# Nanobody mutations at the surface of a SpoVG family protein

The binder covers a surface of strands and connecting loops, edged by a helix, on a SpoVG family protein from an Eisenbacteria bacterium. This surface is rich in basic side chains, with a few hydrophobic ones exposed among them. All structures and outcomes below are computational predictions, and none has been tested experimentally.

Target sequence: MKITEIRMFLCDDTKLKATLSLTLEDQFVIKGIKVIEGRQGLFLAMPSRRKEDGTYEDICHPVNKETRDYFEQTVLEHYKERREGRGSGNRRPSEDDHSSPAPPA

Starting binder, a 118-residue nanobody (VHH): QVQLVQSGGGLVQAGGSLRLSCAASVRITGPFEEGWYRQAPGKQRELVADINHRGRTLYADSGKGRFTISRDNAKNTVYLQMNRLKPEDTAVYYCHAVQYPEEITEAWGQGTQVTVSS

Computed backbone of the complex, before any changes:
């Protein structure tokens, strides 16, 4: 399952660093994903809902380590590029090349 | 609304072992980090060990190789096993949890004294 587009909005918060959506296979979008700065570094939080008992449940999530690592690596690389001012904001990871857009003004 | 209740600690001879426990009042679900900090008299509070919702651990250099953090999901409890204790490990130990649901929330335990005598 391949990430074909990331749409990311940077946040100025100590823990919440960005919100984003992922497009998969140019066919399916997941919204409400977050980039979080935890004590062990950056990681992704999937969209979740509060249940009646007050706990939270992910609405969707990777079901194996390989997919989780792929999602996280791909999104976090994109986040770091956005913070350096070099990314296009919604750049497709599979289409990265030598002609990356200039940083936004 | 998460409350953390600590147990364990006390006085132990150098070279000995202690196990600290930290039980959460409700089941922690979703992305989270739980860990242990310590504060010796006259020093700043420092991270000792951390475990996240995927079981990945992080240790401060001061306890690396001697301390082990683990979590029992069924008991909603995190543990710090401290081996080969040194007088320099004497401090108040605090557990801390951060949950990253739609709202980020934090909780601290009440603190547990650990005293290591030579």
């Amino acid at each position: 399952m391949k990430i074909t587009e990331i749409r990311m909005f940077l946040c100025d918060d100590t823990k919440l660093k960005a919100t984003l959506s992922l497009t998969l296979e140019d066919q399916f979008v997941i919204k409400g994903i977050k980039v979080i700065e935890g004590r062990q570094g950056l990681f992704l939080a999937m969209p979740s809902r509060r249940k009646e008992d007050g706990t939270y449940e992910d609405i969707c999530h990777p079901v194996n380590k390989e997919t989780r690592d792929y999602f996280e690596q791909t999104v976090l690389e994109h986040y770091k590029e956005r913070r350096e001012g070099r990314g296009s904001g919604n750049r497709r990871p599979s289409e990265d090349d030598h002609s990356s857009p200039a940083p936004p003004a | 609304q998460v409350q953390l209740v600590q147990s364990g600690g006390g006085l132990v001879q150098a070279g000995g072992s202690l196990r600290l426990s930290c039980a959460a009042s409700v089941r922690i679900t979703g992305p989270f980090e739980e860990g242990w900090y310590r504060q010796a008299p006259g020093k700043q509070r420092e991270l000792v060990a951390d475990i996240n919702h995927r079981g990945r651990t992080l240790y401060a250099d001061s306890g690396k190789g001697r301390f082990t953090i683990s979590r029992d999901n069924a008991k909603n409890t995190v543990y710090l096993q401290m081996n080969r204790l040194k007088p320099e490990d004497t401090a108040v130990y605090y557990c801390h949890a951060v949950q990253y649901p739609e709202e980020i929330t934090e909780a601290w335990g009440q603190g547990t004294q650990v005293t290591v005598s030579s």

Residues are numbered sequentially along each chain, without an antibody numbering scheme. Each mutant is made from and compared with the parent sequence, meaning the best design up to that point.

## The Tyr56 strand and the Arg39 loop of the target

With p.Pro101Val in CDR3, predicted binding is stronger. The proline lies against target Tyr56 and makes a backbone hydrogen bond to target Lys34, and valine keeps only the Tyr56 contact. The contacts do not explain the gain, though removing the proline ring may let the loop relax. This mutant becomes the parent sequence.

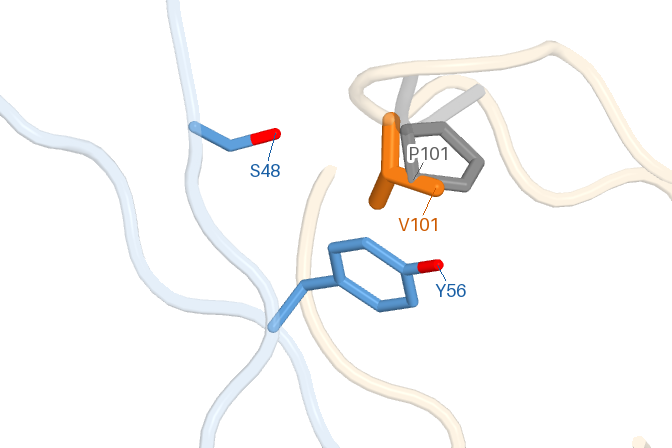
Close-up of p.Pro101Val near target Ser48 and Tyr56, with the old side chain gray, the new one orange and target residues blue. The close-ups each come from a single predicted structure, whose polar contacts are dashed; the text follows the consensus of the predictions, so the two can differ.

The CDR2 mutation p.Asp50Pro is predicted to be severely damaging. Binder Asp50 rests against target Arg39, forms a salt bridge with it and hydrogen-bonds to target Gln40. Proline can supply neither polar interaction and may distort the strand that carries it. The mutant cannot be placed reliably on the target and is dropped.

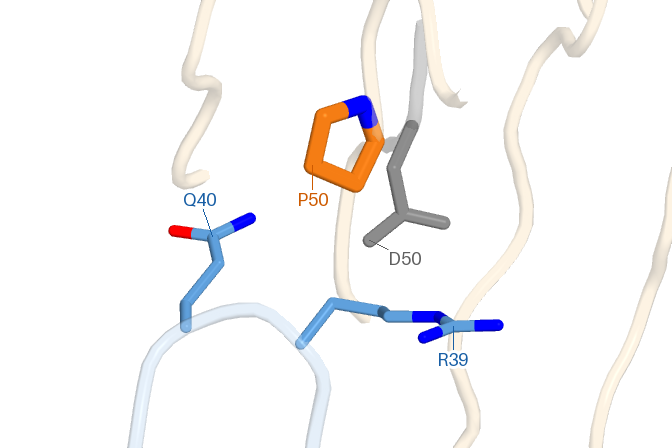
Position of p.Asp50Pro beside target Arg39 and Gln40.

In CDR1, p.Thr29Ser leaves predicted binding about the same. Both residues touch target Thr55 and hydrogen-bond to the backbone of target Tyr56, suggesting that the threonine methyl group is dispensable. Binder Arg27 gains contact with Thr55 to no evident benefit, and the parent sequence stands.

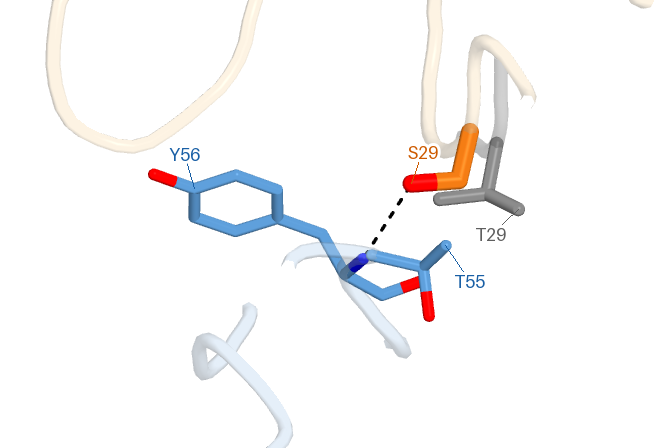
The p.Thr29Ser mutation with target Thr55 and Tyr56.

Shortening a CDR1 acid through p.Glu33Asp is predicted to be advantageous. Glutamate lies across target Gly38 and Arg39 and hydrogen-bonds to the backbones of Arg39 and Gln40. Aspartate retains just the packing and backbone bond with Arg39. Since contacts are lost, the benefit may come from holding the same charge on a less flexible side chain. The mutation is carried forward.

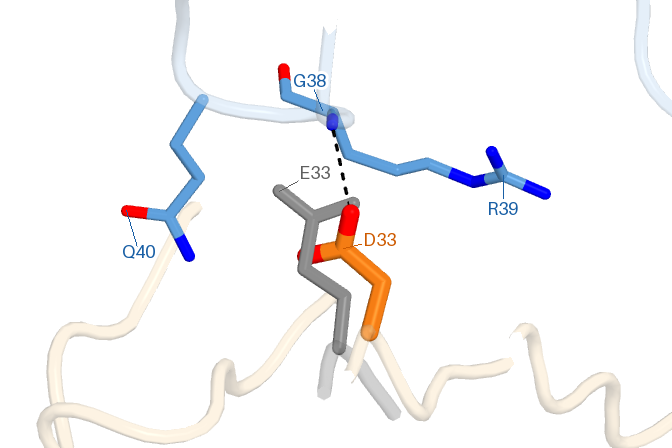
View of p.Glu33Asp against target Gly38, Arg39 and Gln40.

## The Phe43 patch and its surroundings

The mutant p.Pro31Ala/p.His53Phe/p.Arg56Ser/p.Val101Gly, spanning all three CDRs, has stronger predicted binding. Binder Ala31 and Phe53 sit against target Phe43 as their predecessors do, with phenylalanine offering a more hydrophobic partner than histidine. Binder Ser56 keeps the backbone hydrogen bond to target Gln40, adds one through its side chain and removes a positive charge near a basic surface.

Binder Gly101 gives up valine's contact with target Tyr56 but restores the backbone bond to Lys34. Nearby, binder Gln99 and Glu102 gain hydrogen bonds to the backbones of target Gly54 and Arg50, respectively. No single mutation can be credited, and all four enter the parent sequence.

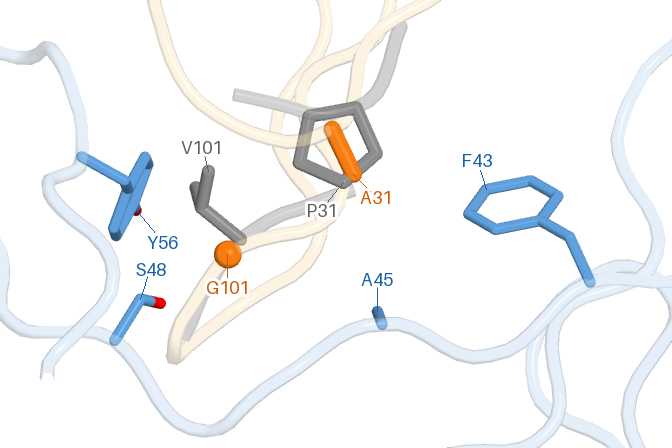
The p.Val101Gly and p.Pro31Ala mutations with target Phe43, Ala45, Ser48 and Tyr56.

At the end of CDR1, p.Glu34Val is predicted to be tolerated. Either side chain only grazes target Arg39, which may be why the charge matters little here. Binder Asp33 and Tyr37 lose their packing against Arg39 without a clear penalty. The mutation is not retained.

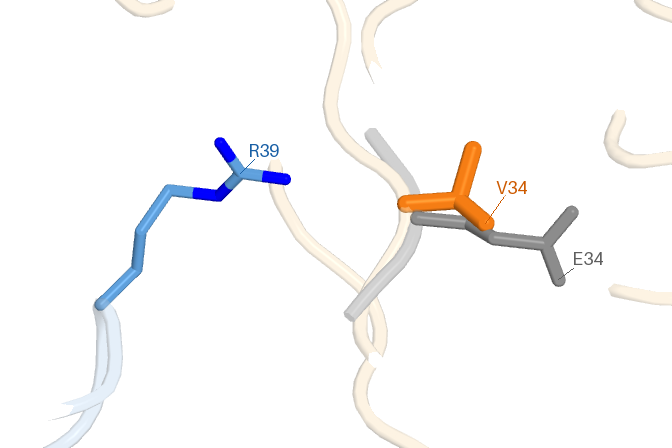
Close-up of p.Glu34Val near target Arg39.

For p.Asp33Lys/p.His96Asn/p.Tyr100Met/p.Gly101Pro, in CDR1 and CDR3, predicted binding is far weaker. In the parent sequence, Asp33 and His96 both engage target Arg39, Tyr100 covers target Ile36 and Phe43, and Gly101 bonds to Lys34. The mutant has no dependable modelled position, so its contacts are unknown. Placing lysine beside Arg39 is a plausible cause, as is losing the aromatic ring, but the effects cannot be separated. The set is discarded.

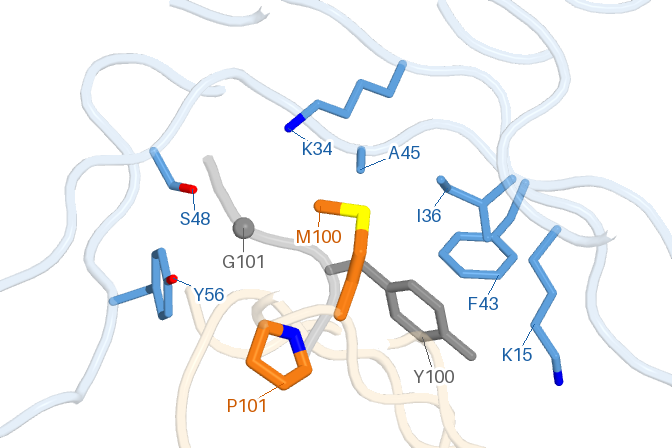
Positions of p.Tyr100Met and p.Gly101Pro among target residues including Lys34, Ile36, Phe43 and Tyr56.

Combining p.Gly30Glu/p.Asp50Asn/p.Ile51Leu/p.Tyr100Phe across the three CDRs is predicted to be highly damaging. Binder Gly30 has little target contact, whereas glutamate brings a negative charge close to target Asp58. Binder Asn50 still touches target Arg39 and bonds to Gln40, but cannot form the salt bridge. Binder position 51 remains peripheral, and Phe100 keeps the Ile36 and Phe43 contacts while adding target Lys15. The charge changes are the likeliest causes, although neither is isolated. None of these mutations is kept.

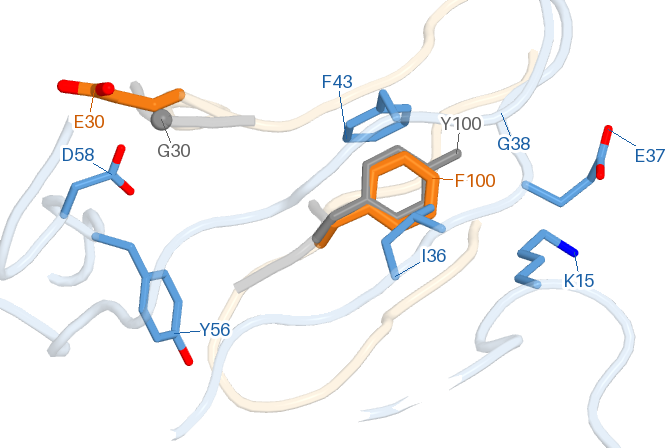
The p.Tyr100Phe and p.Gly30Glu mutations with target residues including Lys15, Ile36, Phe43 and Asp58.

## The CDR3 edge at target Arg50 and Tyr56

Predicted binding is weaker with p.Thr105Glu in CDR3. Threonine rests against target Tyr56, and glutamate trades that contact for a salt bridge with target Arg50. The bonds from binder Gln99 and Glu102 to the target backbone also disappear. An exposed ion pair apparently does not compensate for the lost fit, so threonine stays.

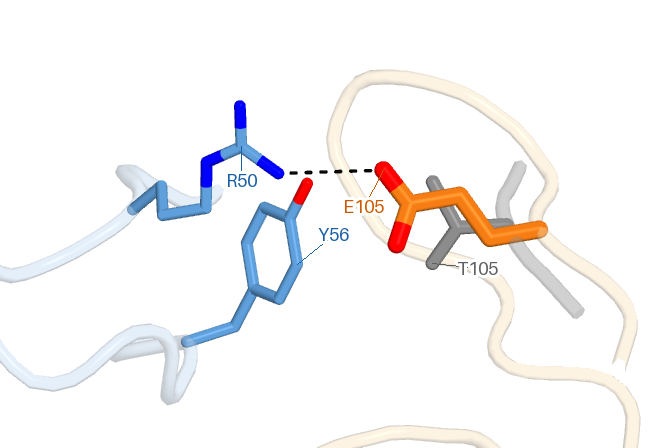
View of p.Thr105Glu with target Arg50 and Tyr56.

## CDR2 beside target Gln40

The mutation p.Asn52Arg is predicted to be damaging. Asparagine makes only marginal contact with target Gln40, while arginine packs against Gln40 and Phe43 and bonds to the backbone of target Gly41. However, binder Asp50 loses its salt bridge to target Arg39, and binder Asp33 its packing there. The long cationic side chain seems to disturb this neighboring site, and it is not adopted.

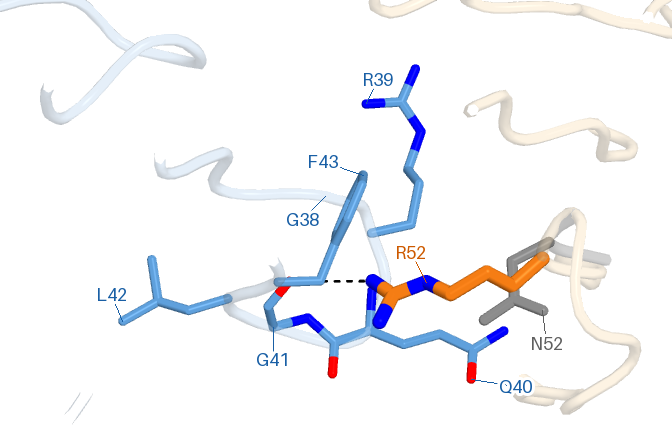
The p.Asn52Arg mutation beside target Gly38 through Phe43.

At the same position, p.Asn52Ala gives weaker predicted binding. Alanine scarcely reaches target Gln40, much like asparagine, yet binder Asp33 again loses its packing on Arg39. Asparagine may help organize the surrounding binder loops, and it remains in place. The lost contact is an incomplete explanation, because p.Glu34Val loses it too and is tolerated.

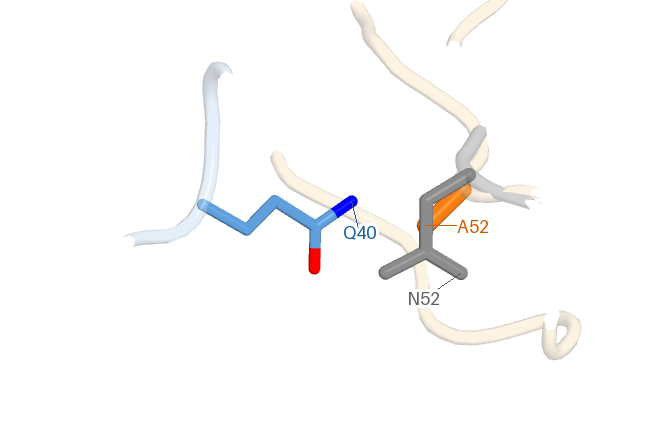
Close-up of p.Asn52Ala near target Gln40.

Further along CDR2, p.Thr57Asn makes no appreciable difference to predicted binding. Both small polar residues lie at the fringe of target Gln40, and no other contacts change. The parent sequence keeps threonine.

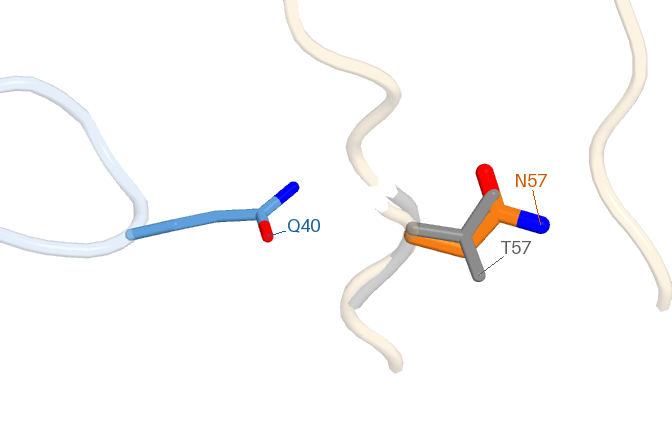
View of p.Thr57Asn near target Gln40.

With p.Asn52Tyr, predicted binding is much weaker. Unlike asparagine, tyrosine packs against target Gly38, Gln40 and Phe43 and bonds to the backbone from Arg39 to Gly41. Meanwhile, binder Asp33 loses both its hydrogen bond and its packing with Arg39, and binder Ala31 shifts from target Phe43 to Ala45. The ring appears to make its contacts at its neighbors' expense, consistent with a structural role for asparagine. This mutant is set aside.

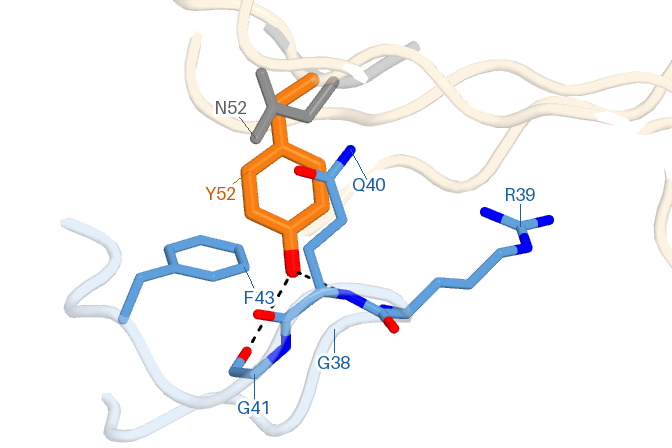
The p.Asn52Tyr mutation with target Gly38, Arg39, Gln40, Gly41 and Phe43.

## Target Phe43 and the adjoining helix

In CDR3, p.Tyr100Arg is predicted to be strongly damaging. Tyrosine covers target Ile36 and Phe43. Arginine keeps Ile36 and adds packing on target Ala45, a bond to the Met46 backbone and a salt bridge with Asp58, but it leaves Phe43, as does binder Ala31. These polar gains probably cannot replace an aromatic ring on a hydrophobic patch, and tyrosine is retained.

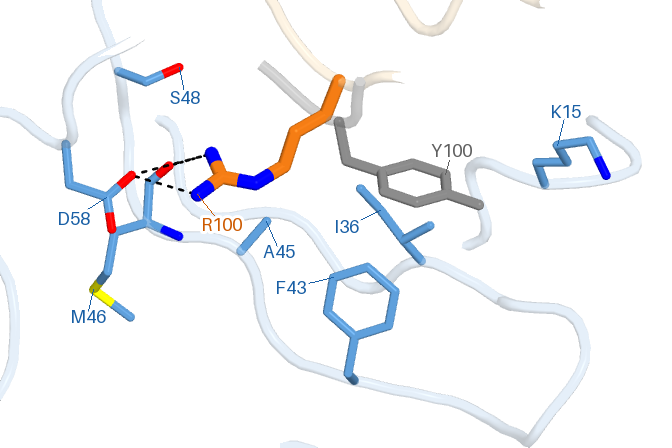
Close-up of p.Tyr100Arg with target residues including Ile36, Phe43, Ala45, Met46 and Asp58.

The CDR2 mutation p.Arg54Tyr weakens predicted binding. Binder Arg54 forms a salt bridge with Glu72 on the target helix and lies against target Arg68 despite their like charges. Tyrosine keeps the Arg68 contact but offers Glu72 only a neutral hydrogen bond. The ion pair appears to outweigh the repulsion, and arginine stays.

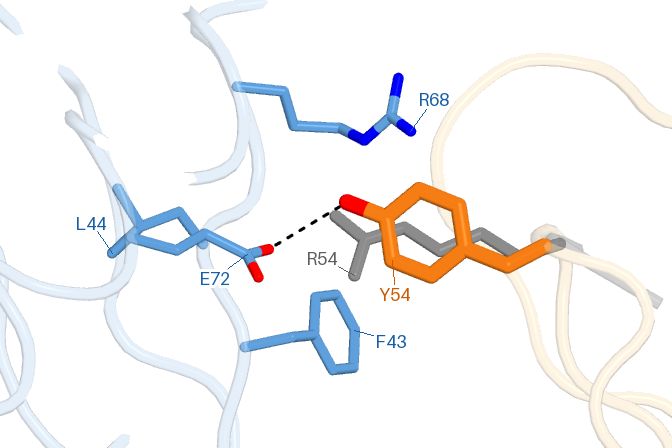
View of p.Arg54Tyr with target Phe43, Leu44, Arg68 and Glu72.

Changing CDR2 through p.Asp50Leu/p.Ile51Tyr/p.Arg54Lys/p.Ser56Tyr makes predicted binding far weaker. Binder Leu50 touches target Arg39 and Gln40 but lacks aspartate's salt bridge and hydrogen bond. Binder Tyr51 remains peripheral, and Lys54 preserves the Glu72 salt bridge while losing the Arg68 contact. Tyrosine at binder position 56 keeps the backbone bond to Gln40 but loses serine's side-chain bond. Removal of Asp50 is a likely contributor, as in the other mutants lacking it, though the combination prevents a firm assignment. The parent sequence is unchanged.

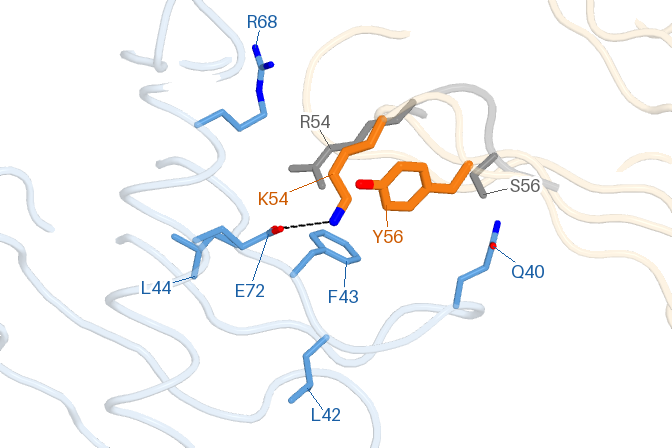
The p.Arg54Lys and p.Ser56Tyr mutations with target residues including Gln40, Phe43, Arg68 and Glu72.

## The interface as a whole

The best design is p.Pro31Ala/p.Glu33Asp/p.His53Phe/p.Arg56Ser/p.Pro101Gly relative to the starting binder. Its predicted binding is far stronger, and its interface is modelled with confidence.

Final binder sequence: QVQLVQSGGGLVQAGGSLRLSCAASVRITGAFDEGWYRQAPGKQRELVADINFRGSTLYADSGKGRFTISRDNAKNTVYLQMNRLKPEDTAVYYCHAVQYGEEITEAWGQGTQVTVSS

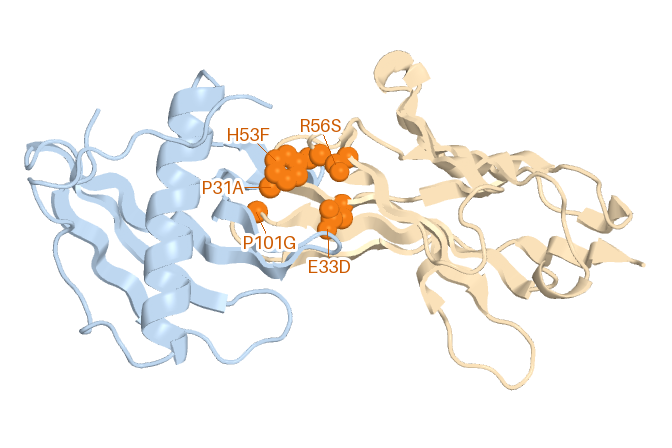
The whole final complex, with the target pale blue, the binder pale orange and side chains that differ from the start shown as orange spheres.

The predictions favor short acids around target Arg39, at binder positions 33 and 50, in a site shared with binder Tyr37 and His96. They favor aromatic cover for target Ile36 and Phe43 from binder Tyr100, and a positive charge at binder position 54 facing target Glu72. Asparagine is preferred at binder position 52 and threonine at 105, despite their modest contacts. Binder Ala31, Phe53, Ser56 and Gly101 are supported as a group, while positions 29, 34 and 57 accept the substitutions tested.

The predictions argue against removing the Asp50 charge, placing arginine at position 100, or putting either bulkier residues or alanine at position 52. Less certainly, they disfavor a cation beside target Arg39 and an acid beside target Asp58. On this surface, a new salt bridge or a larger contact tends not to help predicted binding when it displaces existing interactions with Arg39, Phe43 or Tyr56.